User: What surface of the PA2169 family four-helix-bundle protein from Gemmatimonadaceae does this minibinder cover?

Target: MPLKNPEVVSILNELIETCENGIQGFKTASESVENPSAKALFASRLPNIVRGESELKAEVRRLGGDPDQRGTIVGAIHRGWIDLKAAVTGKNEEAIVMECERGEEHAAHVYEDALQKDLPLDTRAIIERQYRGVVENLERVRALSKDSSAEATRPAATTAPRTPESESRPPA

Starting binder: MKLSRKERREKNLEIELEIYDELHEELIKSGFSKDEAEILAVFPFLLDEEEVEEFKKLLLEKVKNGSSFDEIFEEVYKEFFN

Here is the predicted structure of the unmutated complex.
Amino acid sequence: MPLKNPEVVSILNELIETCENGIQGFKTASESVENPSAKALFASRLPNIVRGESELKAEVRRLGGDPDQRGTIVGAIHRGWIDLKAAVTGKNEEAIVMECERGEEHAAHVYEDALQKDLPLDTRAIIERQYRGVVENLERVRALSKDSSAEATRPAATTAPRTPESESRPPA
Amino acid sequence: MKLSRKERREKNLEIELEIYDELHEELIKSGFSKDEAEILAVFPFLLDEEEVEEFKKLLLEKVKNGSSFDEIFEEVYKEFFN
Repeated sequence: MPLKNPEVVSILNELIETCENGIQGFKTASESVENPSAKALFASRLPNIVRGESELKAEVRRLGGDPDQRGTIVGAIHRGWIDLKAAVTGKNEEAIVMECERGEEHAAHVYEDALQKDLPLDTRAIIERQYRGVVENLERVRALSKDSSAEATRPAATTAPRTPESESRPPA
Repeated sequence: MKLSRKERREKNLEIELEIYDELHEELIKSGFSKDEAEILAVFPFLLDEEEVEEFKKLLLEKVKNGSSFDEIFEEVYKEFFN
């Protein structure tokens, strides 16, 4: 059954909420880690999430919805950022990195679920581009999690691209 | 002005993104790599509204003076994050 605009708007609003969680999560993680390279790595996700959220809000408006009236999103929502506060309070940088990984894994699942639906072509293209950005960042966070003690994450030109325009989804 | 707390947060994020794009473009034009430009341009997202203008001035001054990425990053980090 093809999806109607209210159903598509509902999916987009779930993605918008996921973006809000990601912005707050990566901002908190970046502020909390002491390692300058890790701090910059987590912060570098923010421009793409903010741009992506803006793009999703514009799509909601195009479909006749109001992104400021998203309503309550309830149900079986994955809570990938649940333990971030505890990790920050405990000054546990490895736990902070794990929460970033879990947060992006949750985002990936929400995007994957959306892409399994019968979305209009234009909406699908937006979500697919953003999904690729989530997967790319998840790979970078996982690499940091494995090598947190050994990796030189100090910002230098050698770090794998995370959100550069040429390798990620278009900005919003 | 009757902006709600949510509307003010969204407006701030839009402003921070605009500043990011402006700084990223300027850094690329000045010869920094895409990764270096990304790292330096994201700081507005981590700073208070009042600090963002100070950051822009410091960054652009160092770029104009020919400072390297490492010199800029270390000075910015020291100034704003200790």

Advisor: It covers a mostly helical face, where target residues I23, A40, A43, L46, P47 and V50 form a nonpolar patch bordered by charged E20, K27, R51 and K57. All structures and outcomes here are computed, so experiments might show something different.

User: Each step modifies the incumbent, the best design so far. What happens with R9Y and L13F in binder helix 1?

Advisor: R9 forms a salt bridge with target E20, and L13 rests against target I23 and V50. Predicted affinity is far lower. No reliable binding mode emerges; the lost charge, the added bulk or both may be responsible.

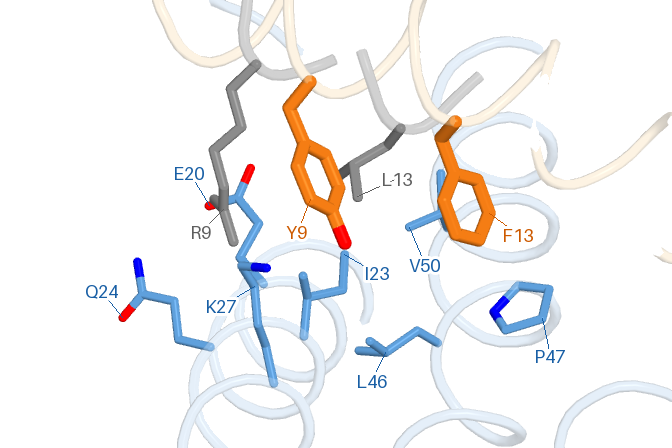
R9Y and L13F near target E20, I23 and V50, with old side chains gray, new ones orange and target residues blue. Dashes in these pictures mark polar contacts in a single prediction; some don't hold up in repeat predictions, and the text doesn't count them.

User: What about E38K in helix 2?

Advisor: E38 lies against target S44. The substitution is predicted to be strongly deleterious. The binder's placement becomes uncertain, perhaps because a long, positive side chain suits this spot poorly.

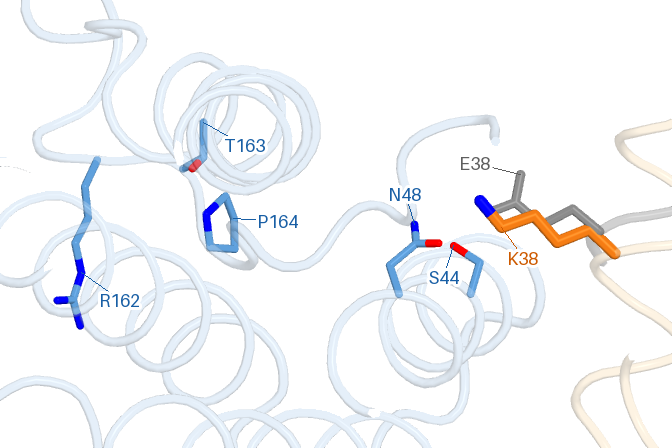
E38K beside target S44, N48 and R162.

User: And R9M with L17F?

Advisor: R9 pairs with target E20, while L17, also in helix 1, meets target P47, V50 and R51. The modelled interface deteriorates sharply. There is no dependable pose, and this step cannot separate the missing salt bridge from possible crowding.

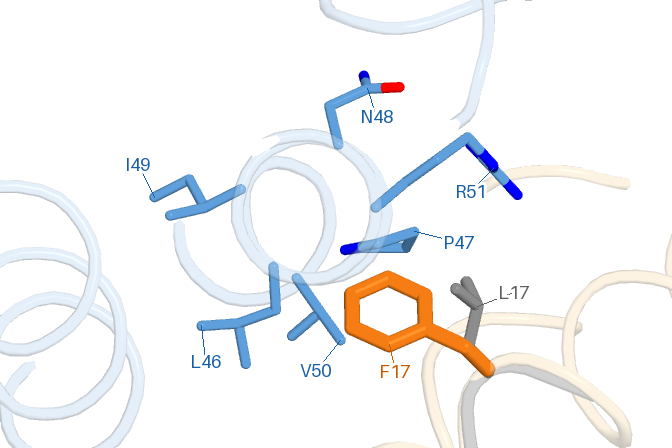
L17F overlaid on the incumbent's pose, near target P47, V50 and R51.

User: How does L46Q fare?

Advisor: Binder L46, in helix 2, touches target A43. Glutamine is predicted to diminish binding. Its contacts are uncertain, but a polar amide is probably a poor partner for alanine's methyl group.

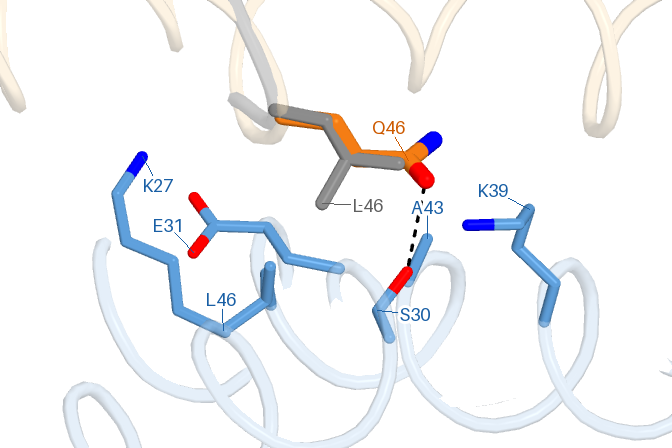
Binder L46Q near target K27, S30 and A43.

User: What do D21A and E38W do together?

Advisor: D21 in helix 1 makes a salt bridge to target R51, and E38 contacts target S44. The pair is predicted to impair binding severely. No convincing complex forms, which could reflect the lost ion pair or tryptophan's size.

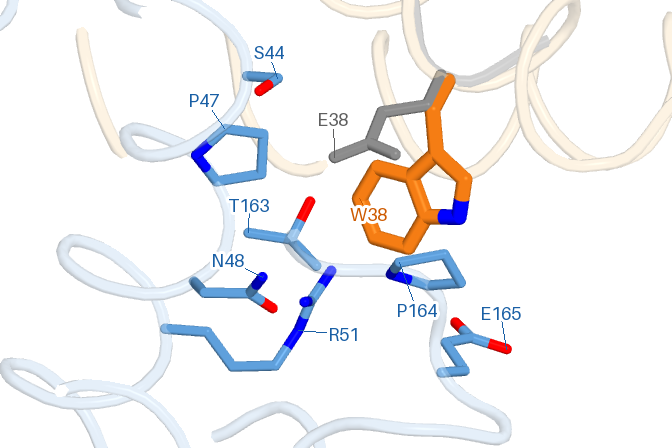
E38W superimposed on the incumbent's pose, near target S44, P47 and N48.

User: And E10Q with Y20L, both in helix 1?

Advisor: E10 pairs with target K57 but sits near the like-charged target E20 and D68; Y20 leans on target P47. Predicted affinity is much lower, with no clear docking arrangement. Aromatic rings often stack well on proline, so losing tyrosine may matter, though neither substitution is isolated.

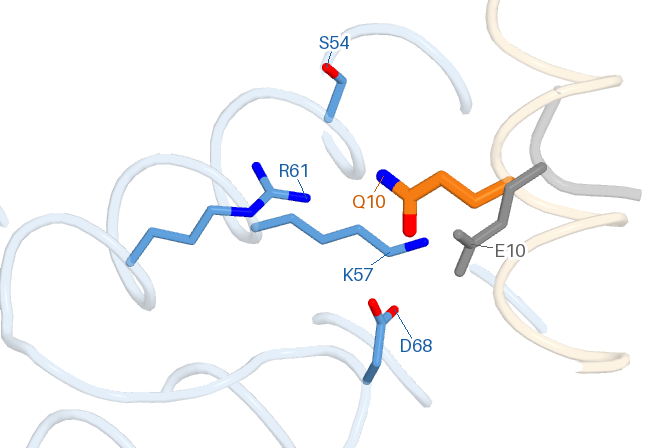
E10Q placed on the incumbent's pose, near target K57 and D68.

User: What if R9N accompanies L13F?

Advisor: R9 bridges to target E20, and L13 covers target I23 and V50. This step is predicted to be highly deleterious and leaves the pose unresolved. Like the earlier pairing, it removes arginine while enlarging leucine, so either could be the cause.

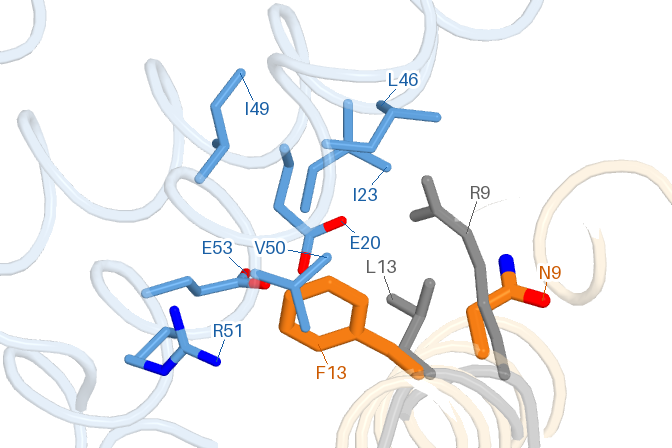
R9N and L13F overlaid on the incumbent's pose, near target E20, I23 and V50.

User: How about E38S with V42N?

Advisor: Both helix 2 residues touch target S44, and V42 also reaches target A43 and P47. The modelled interface deteriorates greatly, leaving no trustworthy contacts. Burying a polar asparagine may be costly, although serine could contribute too.

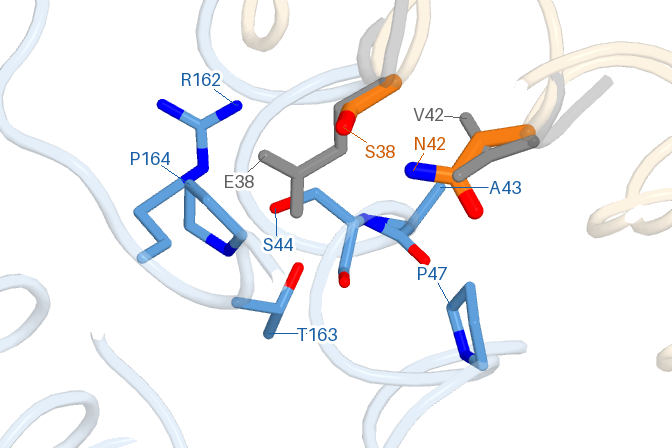
E38S and V42N placed on the incumbent's pose, near target A43, S44 and P47.

User: What does L17F do alone?

Advisor: L17 nestles among target P47, V50 and R51. Phenylalanine is predicted to diminish binding drastically. The binder has no settled position, suggesting that the rigid ring fits poorly here. That could suffice to explain the earlier result with R9M.

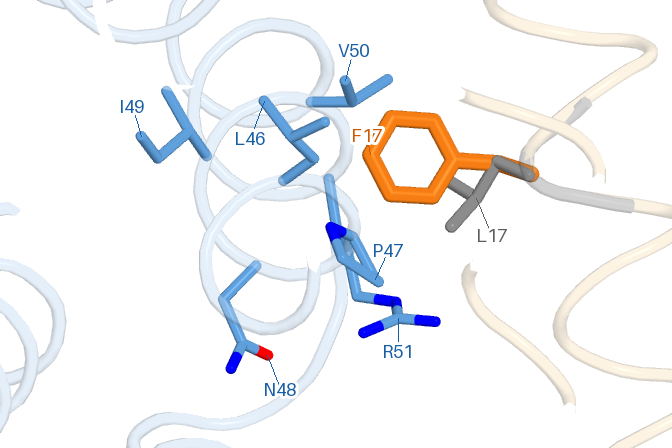
L17F superimposed on the incumbent's pose, beside target P47, V50 and R51.

User: And E38Q with Y77M?

Advisor: E38 touches target S44. Y77, in helix 4, contacts target P36 and K39 and hydrogen-bonds to the backbone of target E34. The pair is predicted to boost binding, and both substitutions enter the incumbent.

The binder shifts, and Q38 hydrogen-bonds to the backbone of target S44. M77 keeps the contacts with target P36 and K39 without tyrosine's hydrogen bond. Glutamine offers a neutral donor with glutamate's reach, unlike lysine, serine or tryptophan. That may explain the gain, but methionine could share the credit.

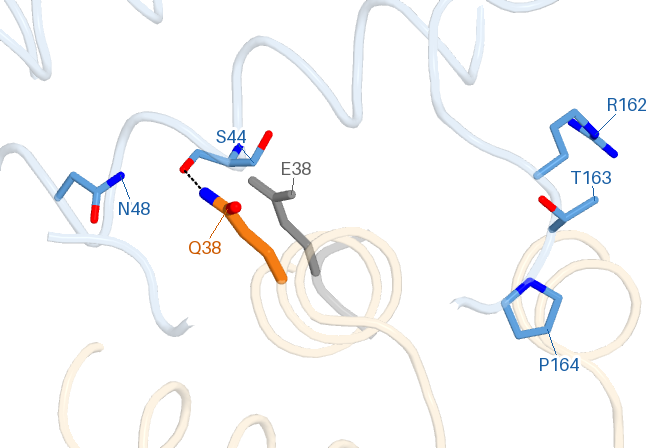
E38Q beside target S44 and N48.

User: What about E16A in helix 1?

Advisor: E16 has no consistent partner on the target. Predicted affinity is higher, so E16A is carried forward. Alanine has no regular partner either, and binder F45 loses its backbone hydrogen bond to target K27. The contacts do not explain the gain; alanine's preference for helices is one possibility.

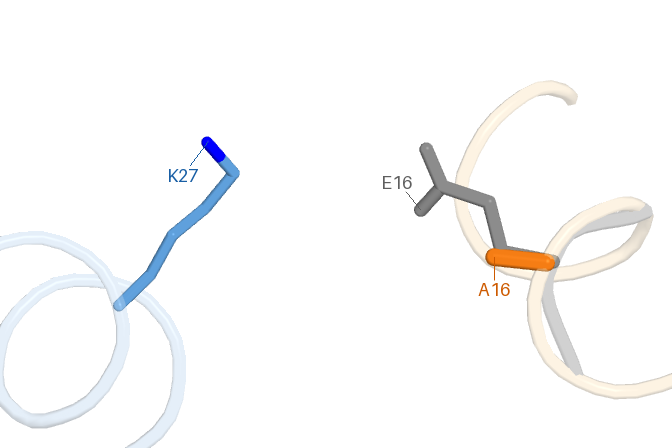
E16A shown with target K27.

User: How do Y20S and K34E fare?

Advisor: Y20 rests on target P47, and K34 in helix 2 forms a salt bridge with target E167. Together they are predicted to impair binding heavily. No credible pose remains. Serine would cover little of the proline, and the charge reversal could turn attraction into repulsion.

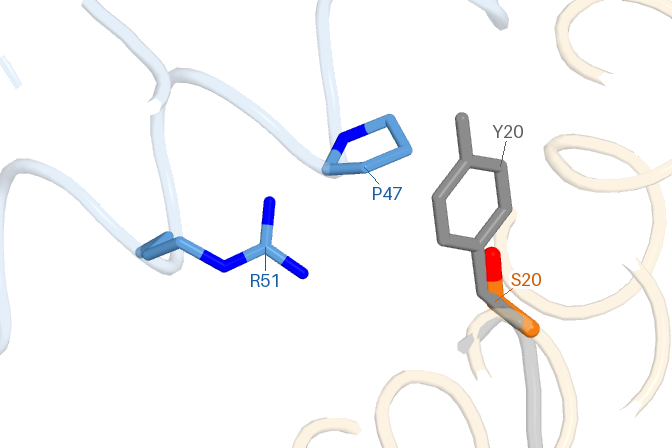
Y20S overlaid on the incumbent's pose, near target P47 and R51.

User: And Y20R with M77Q?

Advisor: Y20 meets target P47, while M77 lies along target P36 and K39. Predicted affinity is far lower, and the new contacts cannot be assigned. Every replacement of Y20 so far fares badly, hinting that its ring matters, but each comes with a second substitution.

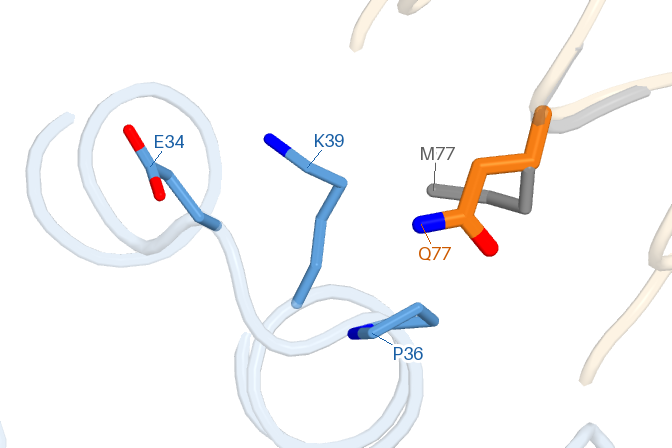
M77Q placed on the incumbent's pose, near target E34, P36 and K39.

User: What happens with N12F and V42A?

Advisor: N12 in helix 1 makes no lasting target contact, and V42 now touches target A43 and P47. The modelled interface improves, making this the incumbent.

F12 also lacks a steady partner, and A42 touches only target P47. The binder repositions, with R9 regaining its salt bridge to target E20 and D35 gaining one to target R140. A smaller side chain that stays nonpolar, unlike asparagine, may let helix 2 settle differently, though an effect of F12 cannot be excluded.

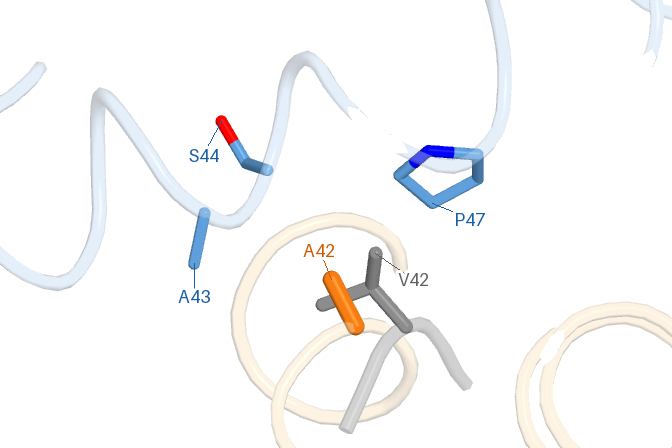
V42A facing target A43, S44 and P47.

User: What about L46M?

Advisor: Binder L46 now contacts target S30 and A43. The substitution is predicted to be neutral, so leucine stays. Methionine keeps both contacts and also reaches target K27 and E31, to no evident advantage. Considering the glutamine result, nonpolar character seems to matter more than reach.

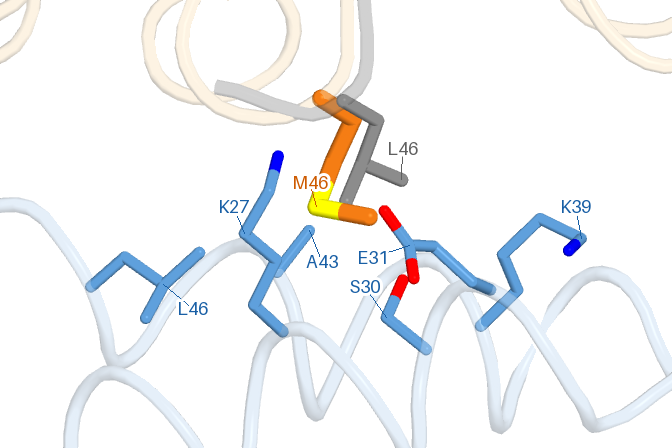
Binder L46M among target K27, S30, E31 and A43.

User: And F45V with F81V?

Advisor: F45 in helix 2 lies over target L46, P47 and V50, and its backbone again hydrogen-bonds to target K27. F81 in helix 4 touches target K39. This step is predicted to be very deleterious. The complex is poorly defined, plausibly because valine cannot fill the space left by one or both rings.

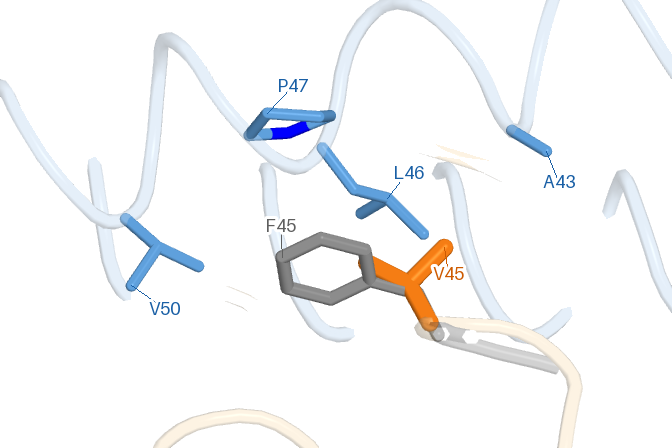
F45V superimposed on the incumbent's pose, near target L46, P47 and V50.

User: How does E25I fare?

Advisor: E25, in helix 1, has no persistent target contact. Predicted affinity is essentially unchanged, and the incumbent stands. The pose shifts, but isoleucine finds no steady partner, suggesting that this position contributes little.

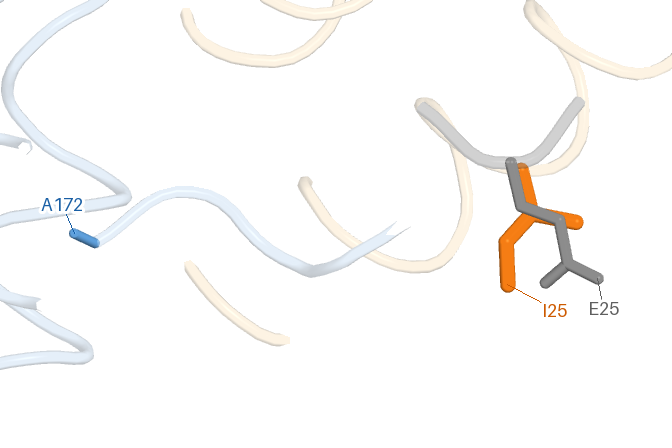
E25I shown with target A172.

User: What about E10D with E25K?

Advisor: E10 now only grazes target K57, and E25 has no regular partner. The pair is predicted to be neutral and is not kept. D10 sits near the like-charged target E20, while K25 remains unengaged. Both positions appear peripheral in this pose.

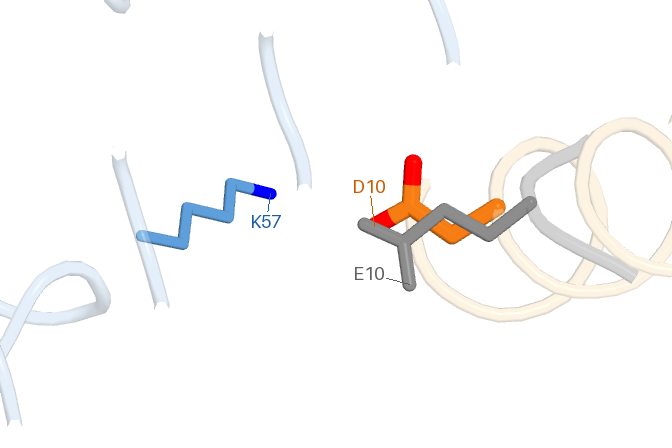
E10D near target K57.

User: Which design is best overall?

Advisor: It carries N12F, E16A, E38Q, V42A and Y77M. Its predicted affinity is far higher than the starting design's, and its interface is modelled with confidence.

Final binder: MKLSRKERREKFLEIALEIYDELHEELIKSGFSKDEAQILAAFPFLLDEEEVEEFKKLLLEKVKNGSSFDEIFEEVMKEFFN

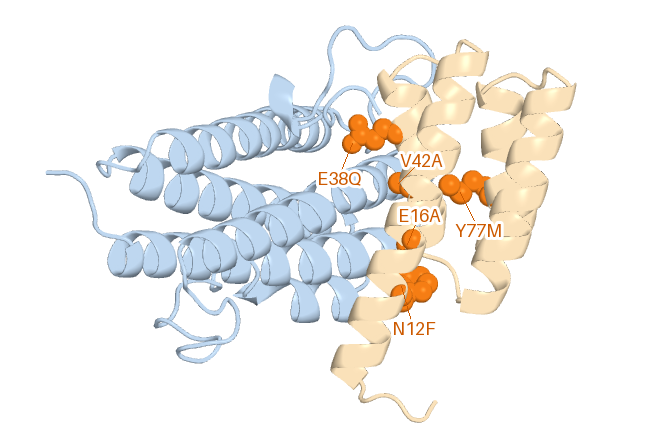
The final complex, with the target pale blue, the binder pale orange and substituted side chains as orange spheres.

User: What does this target want from a binder?

Advisor: The predictions favor closely fitted nonpolar cover around target P47 and V50: leucines at binder positions 13 and 17, aromatic rings at 20 and 45, and a small side chain at 42. Binder L46 covers target A43, with methionine also tolerated, while binder F43, F73, M77 and F81 extend the hydrophobic contact over target P36, K39 and A40.

Around the rim, they favor complementary charges, with binder R9, D21 and D35 facing target E20, R51 and R140 respectively, plus binder Q38 hydrogen-bonding to the backbone of target S44.

The clearest things to avoid in the binder are phenylalanine at 17, lysine at 38 and glutamine at 46. Removing the rim's salt bridges, enlarging L13, making position 42 polar or losing the rings at 20, 45 and 81 also looks unfavorable, though that evidence comes only from paired substitutions.